# Substitutions in an antibody Fv designed against a bacterial thioredoxin

How can one binder accommodate an exposed tryptophan, neighbouring carboxylates, and a stretch of proline, methionine and open backbone? Nonpolar groups favor burial, whereas polar groups need partners to replace the water they lose. This is the problem posed by the site studied here, on thioredoxin from a Delongbacteria bacterium. Every structure and binding outcome described is a computational prediction, not a measurement.

Target sequence: MGALHVSDKDFNKEVIKSDIPVLVDCWAEWCGPCRMVGPVIDKLADEYKGKFKITKLDVDHNRETATKYQIQSIPTMMIFVKGEVVDGFIGAHPEASIRAKLDKYIK

Starting design: VH: QVQLVESGGGVVQPGRSLRLSCAASGFTFSDYIMHWVRQAPGKGLEWVAVISGSGDSKSYIESVKGRFTISRDNSKNTLYLQMNSLRVEDTAVYYCALERVDSYSGLDNWGQGTLVTVSS VL: DVVMTQSPLSLAVTLGQPASISCRSTQSLSGLAGIGFLNWFQQRPGQSPRRLIYKVSNRDSGVPDRFSGSESGTDFTLKISRVEAEDVGLYYCMQWALGAPTFGQGTKVEIK

Here is the predicted structure of the unmutated complex.
């Protein structure tokens, strides 16, 4: 299962218009720390299904979205609630830190 | 057993081009992220560029964007750096380095370097 | 851009005495200290860099146990418990938790 891969084409539908909070993991294939975090994000996507939508955005192939949200370093995670960025991380973080952040936005 | 050997350095005038090569052996080349790092004479280390194992994803330090191109030929186990519009400030020893995907330990092995001198 | 700052930039040490080199980000990177993507490299005179320490505190194979790495808050430290003549050279920290690697300026270690 794992995280949903979003793109410039479906970002509005999948992230902005989501009825539940969304995590966007901004990554690129060249990014070593991004690859280490990726499996953790996939695990969380399965665990939080229905409560938090967990997504990935490849910033090398989705430049419009990366530019719009001023993604200048990776990994970067953004948390969207009702279409607005309300929180996030810069850099790779342990699973426990990511969980703590997600849990803040679950009712 | 891991070996990285750079070549292609030399003395060139500003505005000219050079192509550096890094020949790799002792590991499955396509499974590794590759980097170029440079060191100007008497100065510190400066990261230059990175390329994914597949070659599809790349990033550069701002000062070389539009002038340098990192590439790889996985069938030849060779990493390249095409350096165009060279400037005096590009003068440095250029090292290739690998990043092991499965250990996530960063710049594990380095080559011996190749000197690029840009002078008029 | 992430800037890594080393201190001191130059260090003269008597043989057999300890040495300590610190490295920190000039910008707050709250995740950097907790994720372990900081490495230390040694460059002996006339040689290419070699990795000494990866993920903050893990010594590479063949690195003497007099070398150790640690973190305290947002600062990272490389210690040499008893400096030997072969330890002369340049030492660099490198972060790579924020995608592209960024090196410190380097610390020159000399014997006085």
């Amino acid at each position: 299962m794992g995280a949903l891969h979003v793109s410039d084409k479906d970002f509005n539908k999948e992230v902005i218009k989501s009825d539940i909070p969304v995590l966007v993991d901004c990554w690129a294939e060249w990014c070593g720390p991004c690859r280490m975090v990726g499996p953790v994000i996939d695990k969380l996507a399965d665990e939080y299904k229905g409560k938090f939508k967990i997504t990935k955005l490849d910033v090398d192939h989705n430049r419009e979205t990366a530019t719009k949200y001023q993604i200048q370093s990776i990994p970067t995670m953004m948390i969207f609630v009702k279409g607005e960025v309300v929180d996030g991380f810069i850099g790779a973080h342990p699973e426990a830190s990511i969980r703590a952040k997600l849990d803040k936005y679950i009712k | 057993q891991v070996q990285l050997v750079e070549s292609g350095g030399g003395v060139v005038q500003p505005g000219r081009s050079l192509r550096l090569s890094c020949a790799a052996s002792g590991f499955t080349f396509s499974d590794y992220i590759m980097h170029w790092v440079r060191q100007a004479p008497g100065k510190g280390l400066e990261w230059v560029a990175v390329i994914s194992g597949s070659g599809d994803s790349k990033s550069y330090i701002e000062s070389v964007k539009g002038r340098f191109t990192i590439s790889r030929d996985n069938s030849k186990n060779t990493l390249y750096l095409q350096m165009n519009s060279l400037r005096v400030e590009d003068t440095a020893v250029y090292y290739c380095a690998l990043e092991r995907v499965d250990s996530y330990s960063g710049l594990d092995n380095w080559g011996q370097g190749t000197l690029v001198t840009v002078s008029s | 851009d992430v800037v890594m700052t080393q201190s001191p930039l130059s260090l003269a040490v008597t043989l057999g005495q300890p040495a300590s080199i610190s490295c920190r980000s000039t910008q707050s990177l709250s995740g950097l200290a907790g994720i372990g993507f900081l490495n230390w490299f040694q460059q002996r005179p006339g040689q290419s860099p070699r990795r000494l320490i990866y993920k903050v505190s893990n010594r590479d194979s063949g690195v003497p146990d007099r070398f150790s790495g640690s973190e305290s808050g947002t600062d990272f430290t490389l210690k040499i418990s008893r400096v030997e003549a072969e330890d002369v050279g340049l030492y660099y920290c490198m972060q790579w938790a924020l995608g592209a690697p960024t090196f410190g300026q380097g610390t020159k270690v000399e014997i006085k």

Numbering is sequential along each chain, not by an antibody scheme. Binder residues are marked VH or VL, and unmarked residues belong to the target. Each step modifies the running best, initially the starting design, and is compared with it.

## VH S54H/VL W96S

VH Ser54, in CDR-H2, hydrogen-bonds to Glu29, while VL Trp96, in CDR-L3, lies against Gly32 and Pro33. With VH S54H/VL W96S in place, the binder appears to underperform the running best by a wide predicted margin. No reliable complex emerges. Losing either the hydroxyl or the aromatic cover could be responsible.

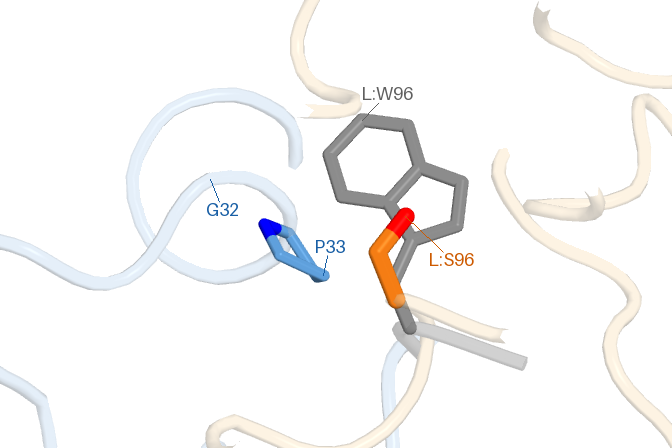
VL W96S beside Gly32 and Pro33, with the old side chain gray, the new one orange and target residues blue. Here and below, any dashes link polar atoms that lie close in one sampled model; the text goes by what most predictions agree on, which may be fewer bonds.

## VH S54Q/VL L98E

VH Ser54 bonds to Glu29, and VL Leu98 rests on Ile90. Following VH S54Q/VL L98E, the binder is predicted to bind more weakly. VL Glu98 still reaches Ile90, but VH Gln54 finds no lasting partner, and VH Ser52 also loses its hydrogen bond to Glu29. Poorer bonding to that carboxylate and a charge beside isoleucine are both plausible costs.

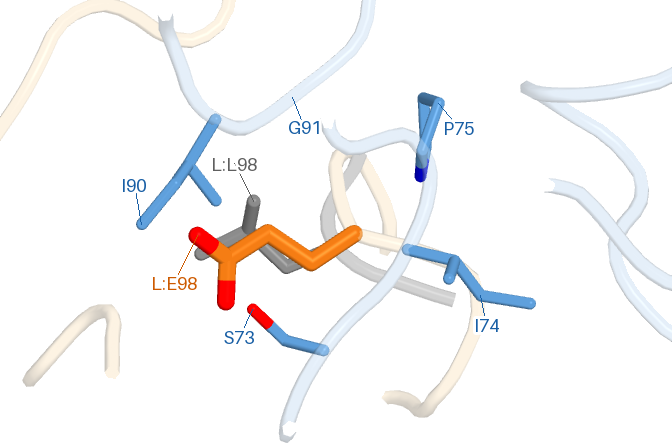
VL L98E near Ser73, Ile74, Pro75, Ile90 and Gly91.

## VL G31N/F37H

In CDR-L1, VL Gly31 grazes Ala92 and His93, and VL Phe37 covers Pro33, Met36 and Ala92. With VL G31N/F37H introduced, predicted affinity falls. VL Asn31 only brushes His93 and Pro94, while VL His37 keeps Pro33 and Met36 but releases Ala92. VL Trp96 and VL Leu98 gain contacts, yet VH Ser52 leaves Trp30. A polar imidazole may suit the nonpolar patch poorly.

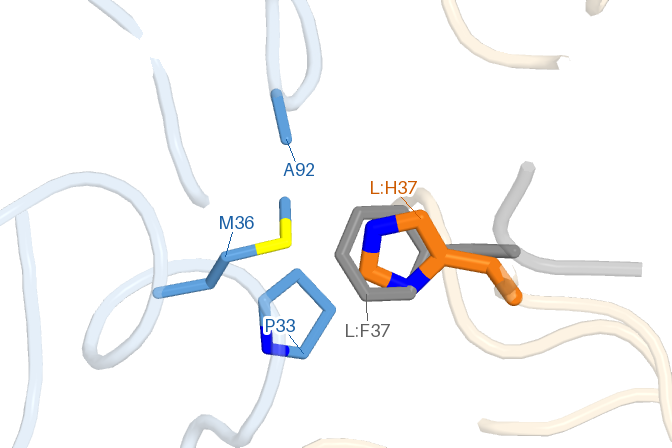
VL F37H beside Pro33, Met36 and Ala92.

## VL L32K/F37M

VL Leu32 has no persistent target contact, whereas VL Phe37 spans Pro33, Met36 and Ala92. It seems from the prediction that VL L32K/F37M is favorable to binding, and the variant becomes the running best. VL Lys32 remains free of the target, and VL Met37 contacts only Met36. A backbone hydrogen bond appears between VL Ala97 and Ala92. Flexible methionine may let CDR-L3 settle closer, although the lysine could also contribute.

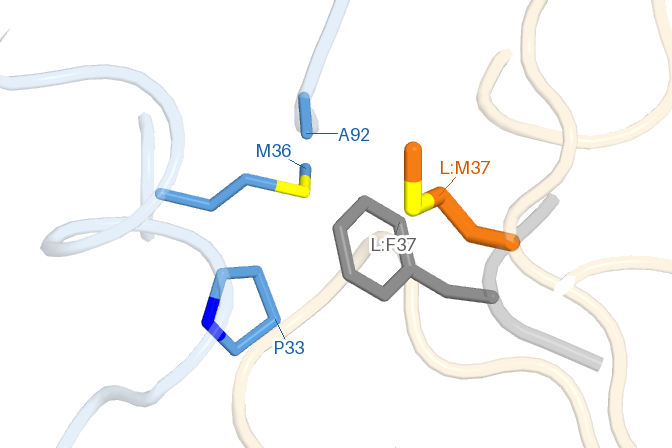
VL F37M beside Pro33, Met36 and Ala92.

## VH S52K/V101W/VL I35H

VH Ser52 sits against Glu29 and Trp30, VH Val101 skims Arg35, and VL Ile35 now lies on His93 and Pro94. With VH S52K/V101W/VL I35H in place, the binder is predicted to fall far short of the running best. Its placement becomes uncertain. Lysine could in principle pair with Glu29, but it or the tryptophan may be too large for the space.

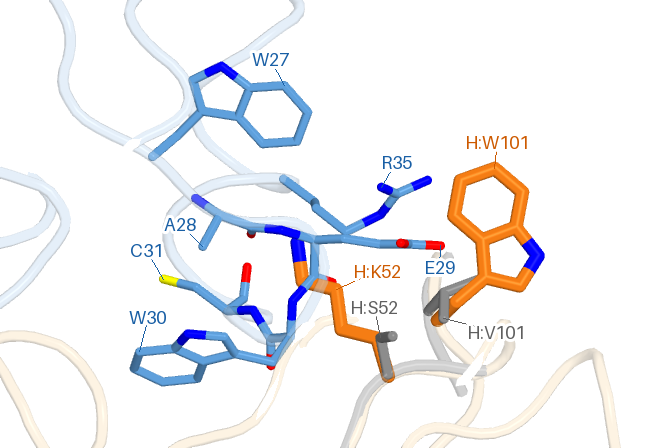
VH S52K/V101W overlaid on the earlier pose, near Glu29, Trp30 and Arg35.

## VH S57G/VL L29P/G99F

VH Ser57 nestles against Glu29 and Trp30, hydrogen-bonding to the Trp30 backbone and to Asp60. VL Leu29 grazes Ile90, Ala92 and His93, and VL Gly99 forms a backbone hydrogen bond with Ile74. Following VH S57G/VL L29P/G99F, predicted binding is much weaker, with no dependable pose. The missing hydroxyl, a proline-constrained loop or crowding by phenylalanine might each explain this.

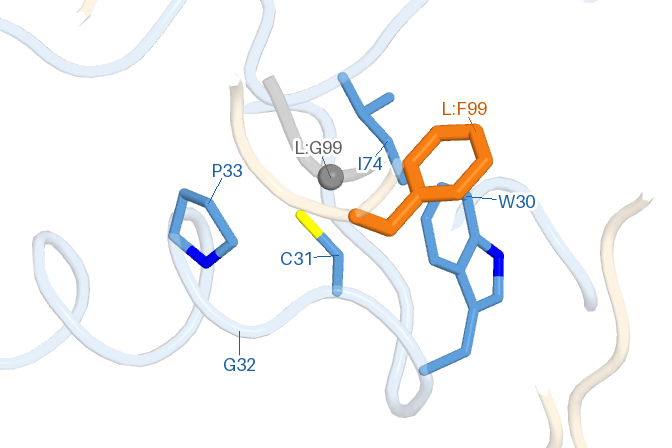
VL G99F overlaid on the earlier pose, near Trp30, Cys31, Gly32, Pro33 and Ile74.

## VH S54Y/VL S28H

VH Ser54 donates a hydrogen bond to Glu29, while VL Ser28 only brushes His93. With VH S54Y/VL S28H introduced, computed affinity falls steeply, and no convincing complex forms. Tyrosine retains a hydroxyl but holds it much farther from the backbone, probably beyond the position that suits Glu29.

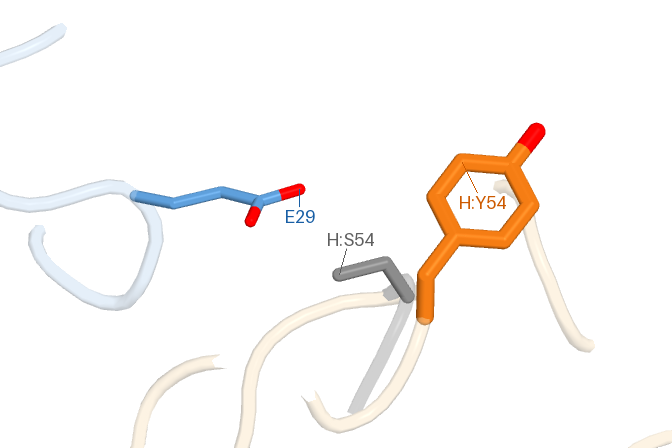
VH S54Y overlaid on the earlier pose, beside Glu29.

## VH S57T/S59A/VL A100I

VH Ser57 bonds to Asp60 and the Trp30 backbone. VH Ser59 rests on Trp30, which VL Ala100 touches lightly. It seems that VH S57T/S59A/VL A100I is strongly unfavorable to predicted binding. The pose shifts, and VH Thr57 keeps the bond to Trp30 but loses the Asp60 bond and the Glu29 contact. VH Ala59 still meets Trp30, whereas VL Ile100 has no stable contact. Added branching may disturb a close fit around the tryptophan.

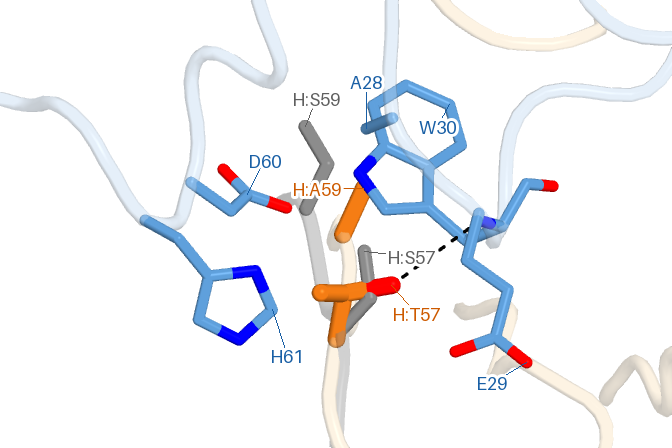
VH S57T/S59A near Glu29, Trp30 and Asp60.

## VH I33S/S59L

VH Ile33, in CDR-H1, and VH Ser59 both flank Trp30. With VH I33S/S59L in place, the binder appears in the model to underperform the running best badly. No trustworthy pose results. Shrinking one wall of the tryptophan's pocket while enlarging another plausibly spoils its shape.

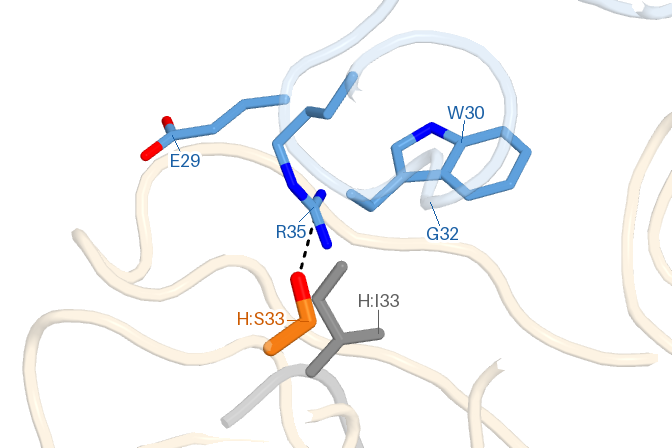
VH I33S near Glu29, Trp30, Gly32 and Arg35.

## VH D56K/VL I35F/W96Y

VH Asp56 lies near the like-charged Glu29, VL Ile35 contacts His93 and Pro94, and VL Trp96 covers Gly32 and Pro33. Following VH D56K/VL I35F/W96Y, the binder is predicted to bind more strongly and becomes the running best.

VH Lys56 only grazes Glu29, so relief of repulsion is a likelier benefit than a salt bridge. VL Phe35 rests on Pro94 and VL Tyr96 retains Gly32 and Pro33, consistent with the tendency of aromatic rings to stack on proline. VH Tyr104 also gains contact with Gly32. No substitution can be credited alone.

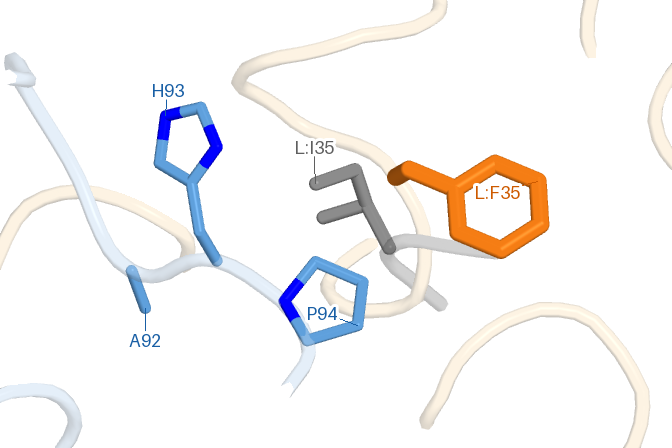
VL I35F beside Ala92, His93 and Pro94.

## VH S57G/S59T/VL L98N

VH Ser57 bonds to Asp60 and the Trp30 backbone, VH Ser59 adjoins Trp30, and VL Leu98 now rests on Ser73. With VH S57G/S59T/VL L98N introduced, predicted affinity drops sharply. VH Thr59 and VL Asn98 keep those partners, and VL Lys55 reaches Met36, but VH Gly57 makes only glancing contacts. Its lost hydrogen bonds are the most evident explanation.

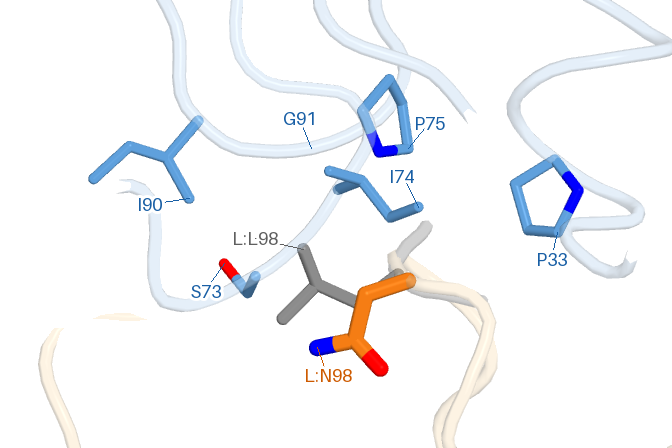
VL L98N near Ser73, Ile74, Pro75 and Ile90.

## VH S52Y/S54Y/Y104F

VH Ser52 and VH Ser54 both hydrogen-bond to Glu29, while VH Tyr104, in CDR-H3, lies across Gly32, Arg35 and Met36. It seems that VH S52Y/S54Y/Y104F is highly unfavorable to modelled binding. The binder has no well-defined placement. The new tyrosines probably crowd Glu29, obscuring any effect of the conservative substitution at VH 104.

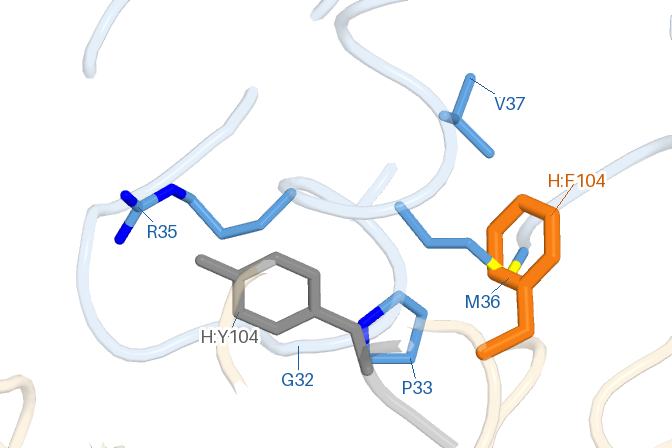
VH Y104F overlaid on the earlier pose, near Gly32, Arg35 and Met36.

## VH S103V/VL M37I/G99M

VH Ser103 skims Met36, VL Met37 presses against it, and VL Gly99 bonds to the Ile74 backbone. With VH S103V/VL M37I/G99M in place, the binder is expected to trail the running best by far. Neither VH Val103 nor VL Ile37 holds the target. VL Met99 keeps the backbone bond and adds Trp30, Cys31 and Pro33, and other contacts form elsewhere. However, VH Ser57 loses Glu29 and its bond to Trp30, suggesting that the new packing displaces more valuable interactions.

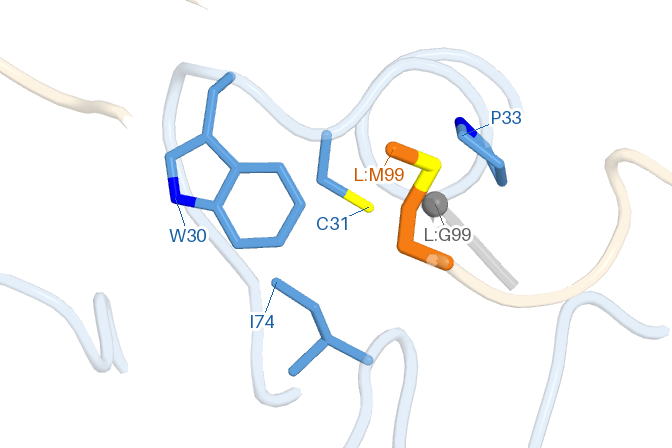
VL G99M beside Trp30, Cys31, Pro33 and Ile74.

## VH S54D/S103L

VH Ser54 hydrogen-bonds to Glu29, and VH Ser103 lightly touches Met36. Following VH S54D/S103L, the binder is predicted to bind far more weakly. VH Asp54 sets a negative charge beside Glu29, and VH Leu103 finds no lasting partner. The bonds from VH Ser52 to Glu29 and VH Ser57 to Trp30 disappear, although VH Ile33 and VL Leu98 gain packing. Repulsion probably unsettles CDR-H2.

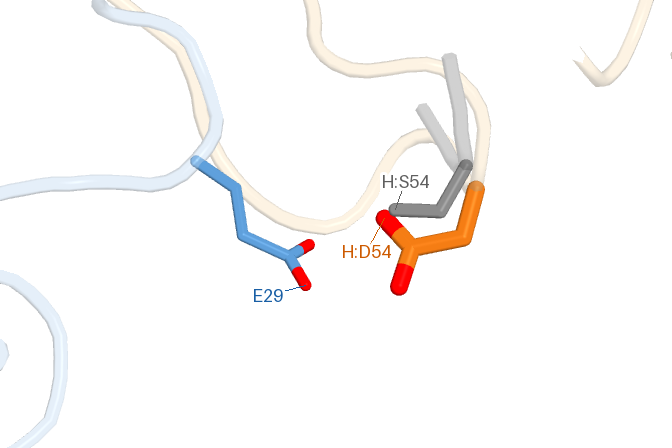
VH S54D beside Glu29.

## VH K56I/VL G99A

VH Lys56 grazes Glu29, and VL Gly99 pairs with the Ile74 backbone. With VH K56I/VL G99A introduced, predicted affinity falls. VH Ile56 still grazes Glu29, while VL Ala99 keeps the bond and adds packing against Trp30, Cys31, Pro33 and Ile74. VL Leu98 also gains Ile90. These contacts do not explain the decline, which may reflect the lost positive charge or strain on replacing glycine.

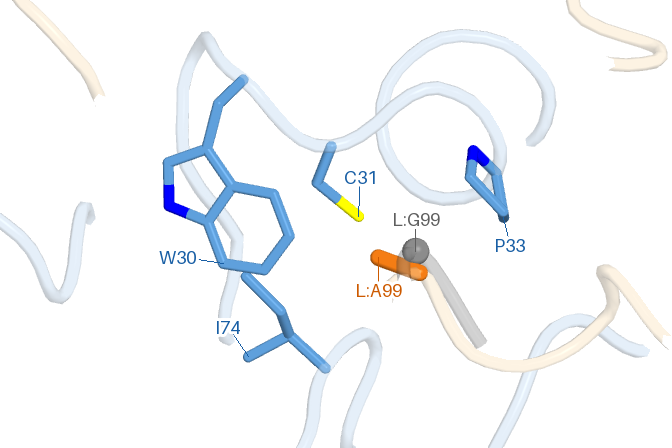
VL G99A beside Trp30, Cys31, Pro33 and Ile74.

## What the target asks of a binder

The best design carries VH D56K and VL L32K/I35F/F37M/W96Y. It is predicted to bind far better than the starting design, through a confidently modelled interface.

Final design: VH: QVQLVESGGGVVQPGRSLRLSCAASGFTFSDYIMHWVRQAPGKGLEWVAVISGSGKSKSYIESVKGRFTISRDNSKNTLYLQMNSLRVEDTAVYYCALERVDSYSGLDNWGQGTLVTVSS VL: DVVMTQSPLSLAVTLGQPASISCRSTQSLSGKAGFGMLNWFQQRPGQSPRRLIYKVSNRDSGVPDRFSGSESGTDFTLKISRVEAEDVGLYYCMQYALGAPTFGQGTKVEIK

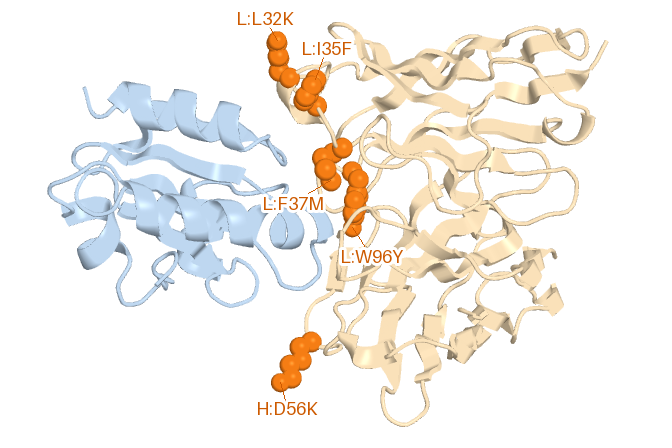
The final complex, with the target pale blue, the binder pale orange and side chains that differ from the start as orange spheres.

Because substitutions always come in groups, the preferences at single positions are inferences. Around Glu29, Trp30 and Asp60, the predictions favor small hydroxyl side chains, with serines at VH 52, 54 and 57 supplying hydrogen bonds and VH Val50 and VH Ser59 enclosing the tryptophan. Lysine appears preferable to aspartate at VH 56.

On the less polar surface, they favor aromatic rings at VL 96 over Gly32 and Pro33, at VL 35 over Pro94, and at VH 104 over Gly32, Arg35 and Met36, with flexible methionine at VL 37 against Met36. CDR-L3 rests VL Leu98 on Ser73 and forms backbone bonds from VL Ala97 to Ala92 and from VL Gly99 to Ile74.

The predictions argue against negative charge near Glu29, against enlarging or removing the CDR-H2 serine side chains, and against adding bulk at VL 99, even where it creates new contacts.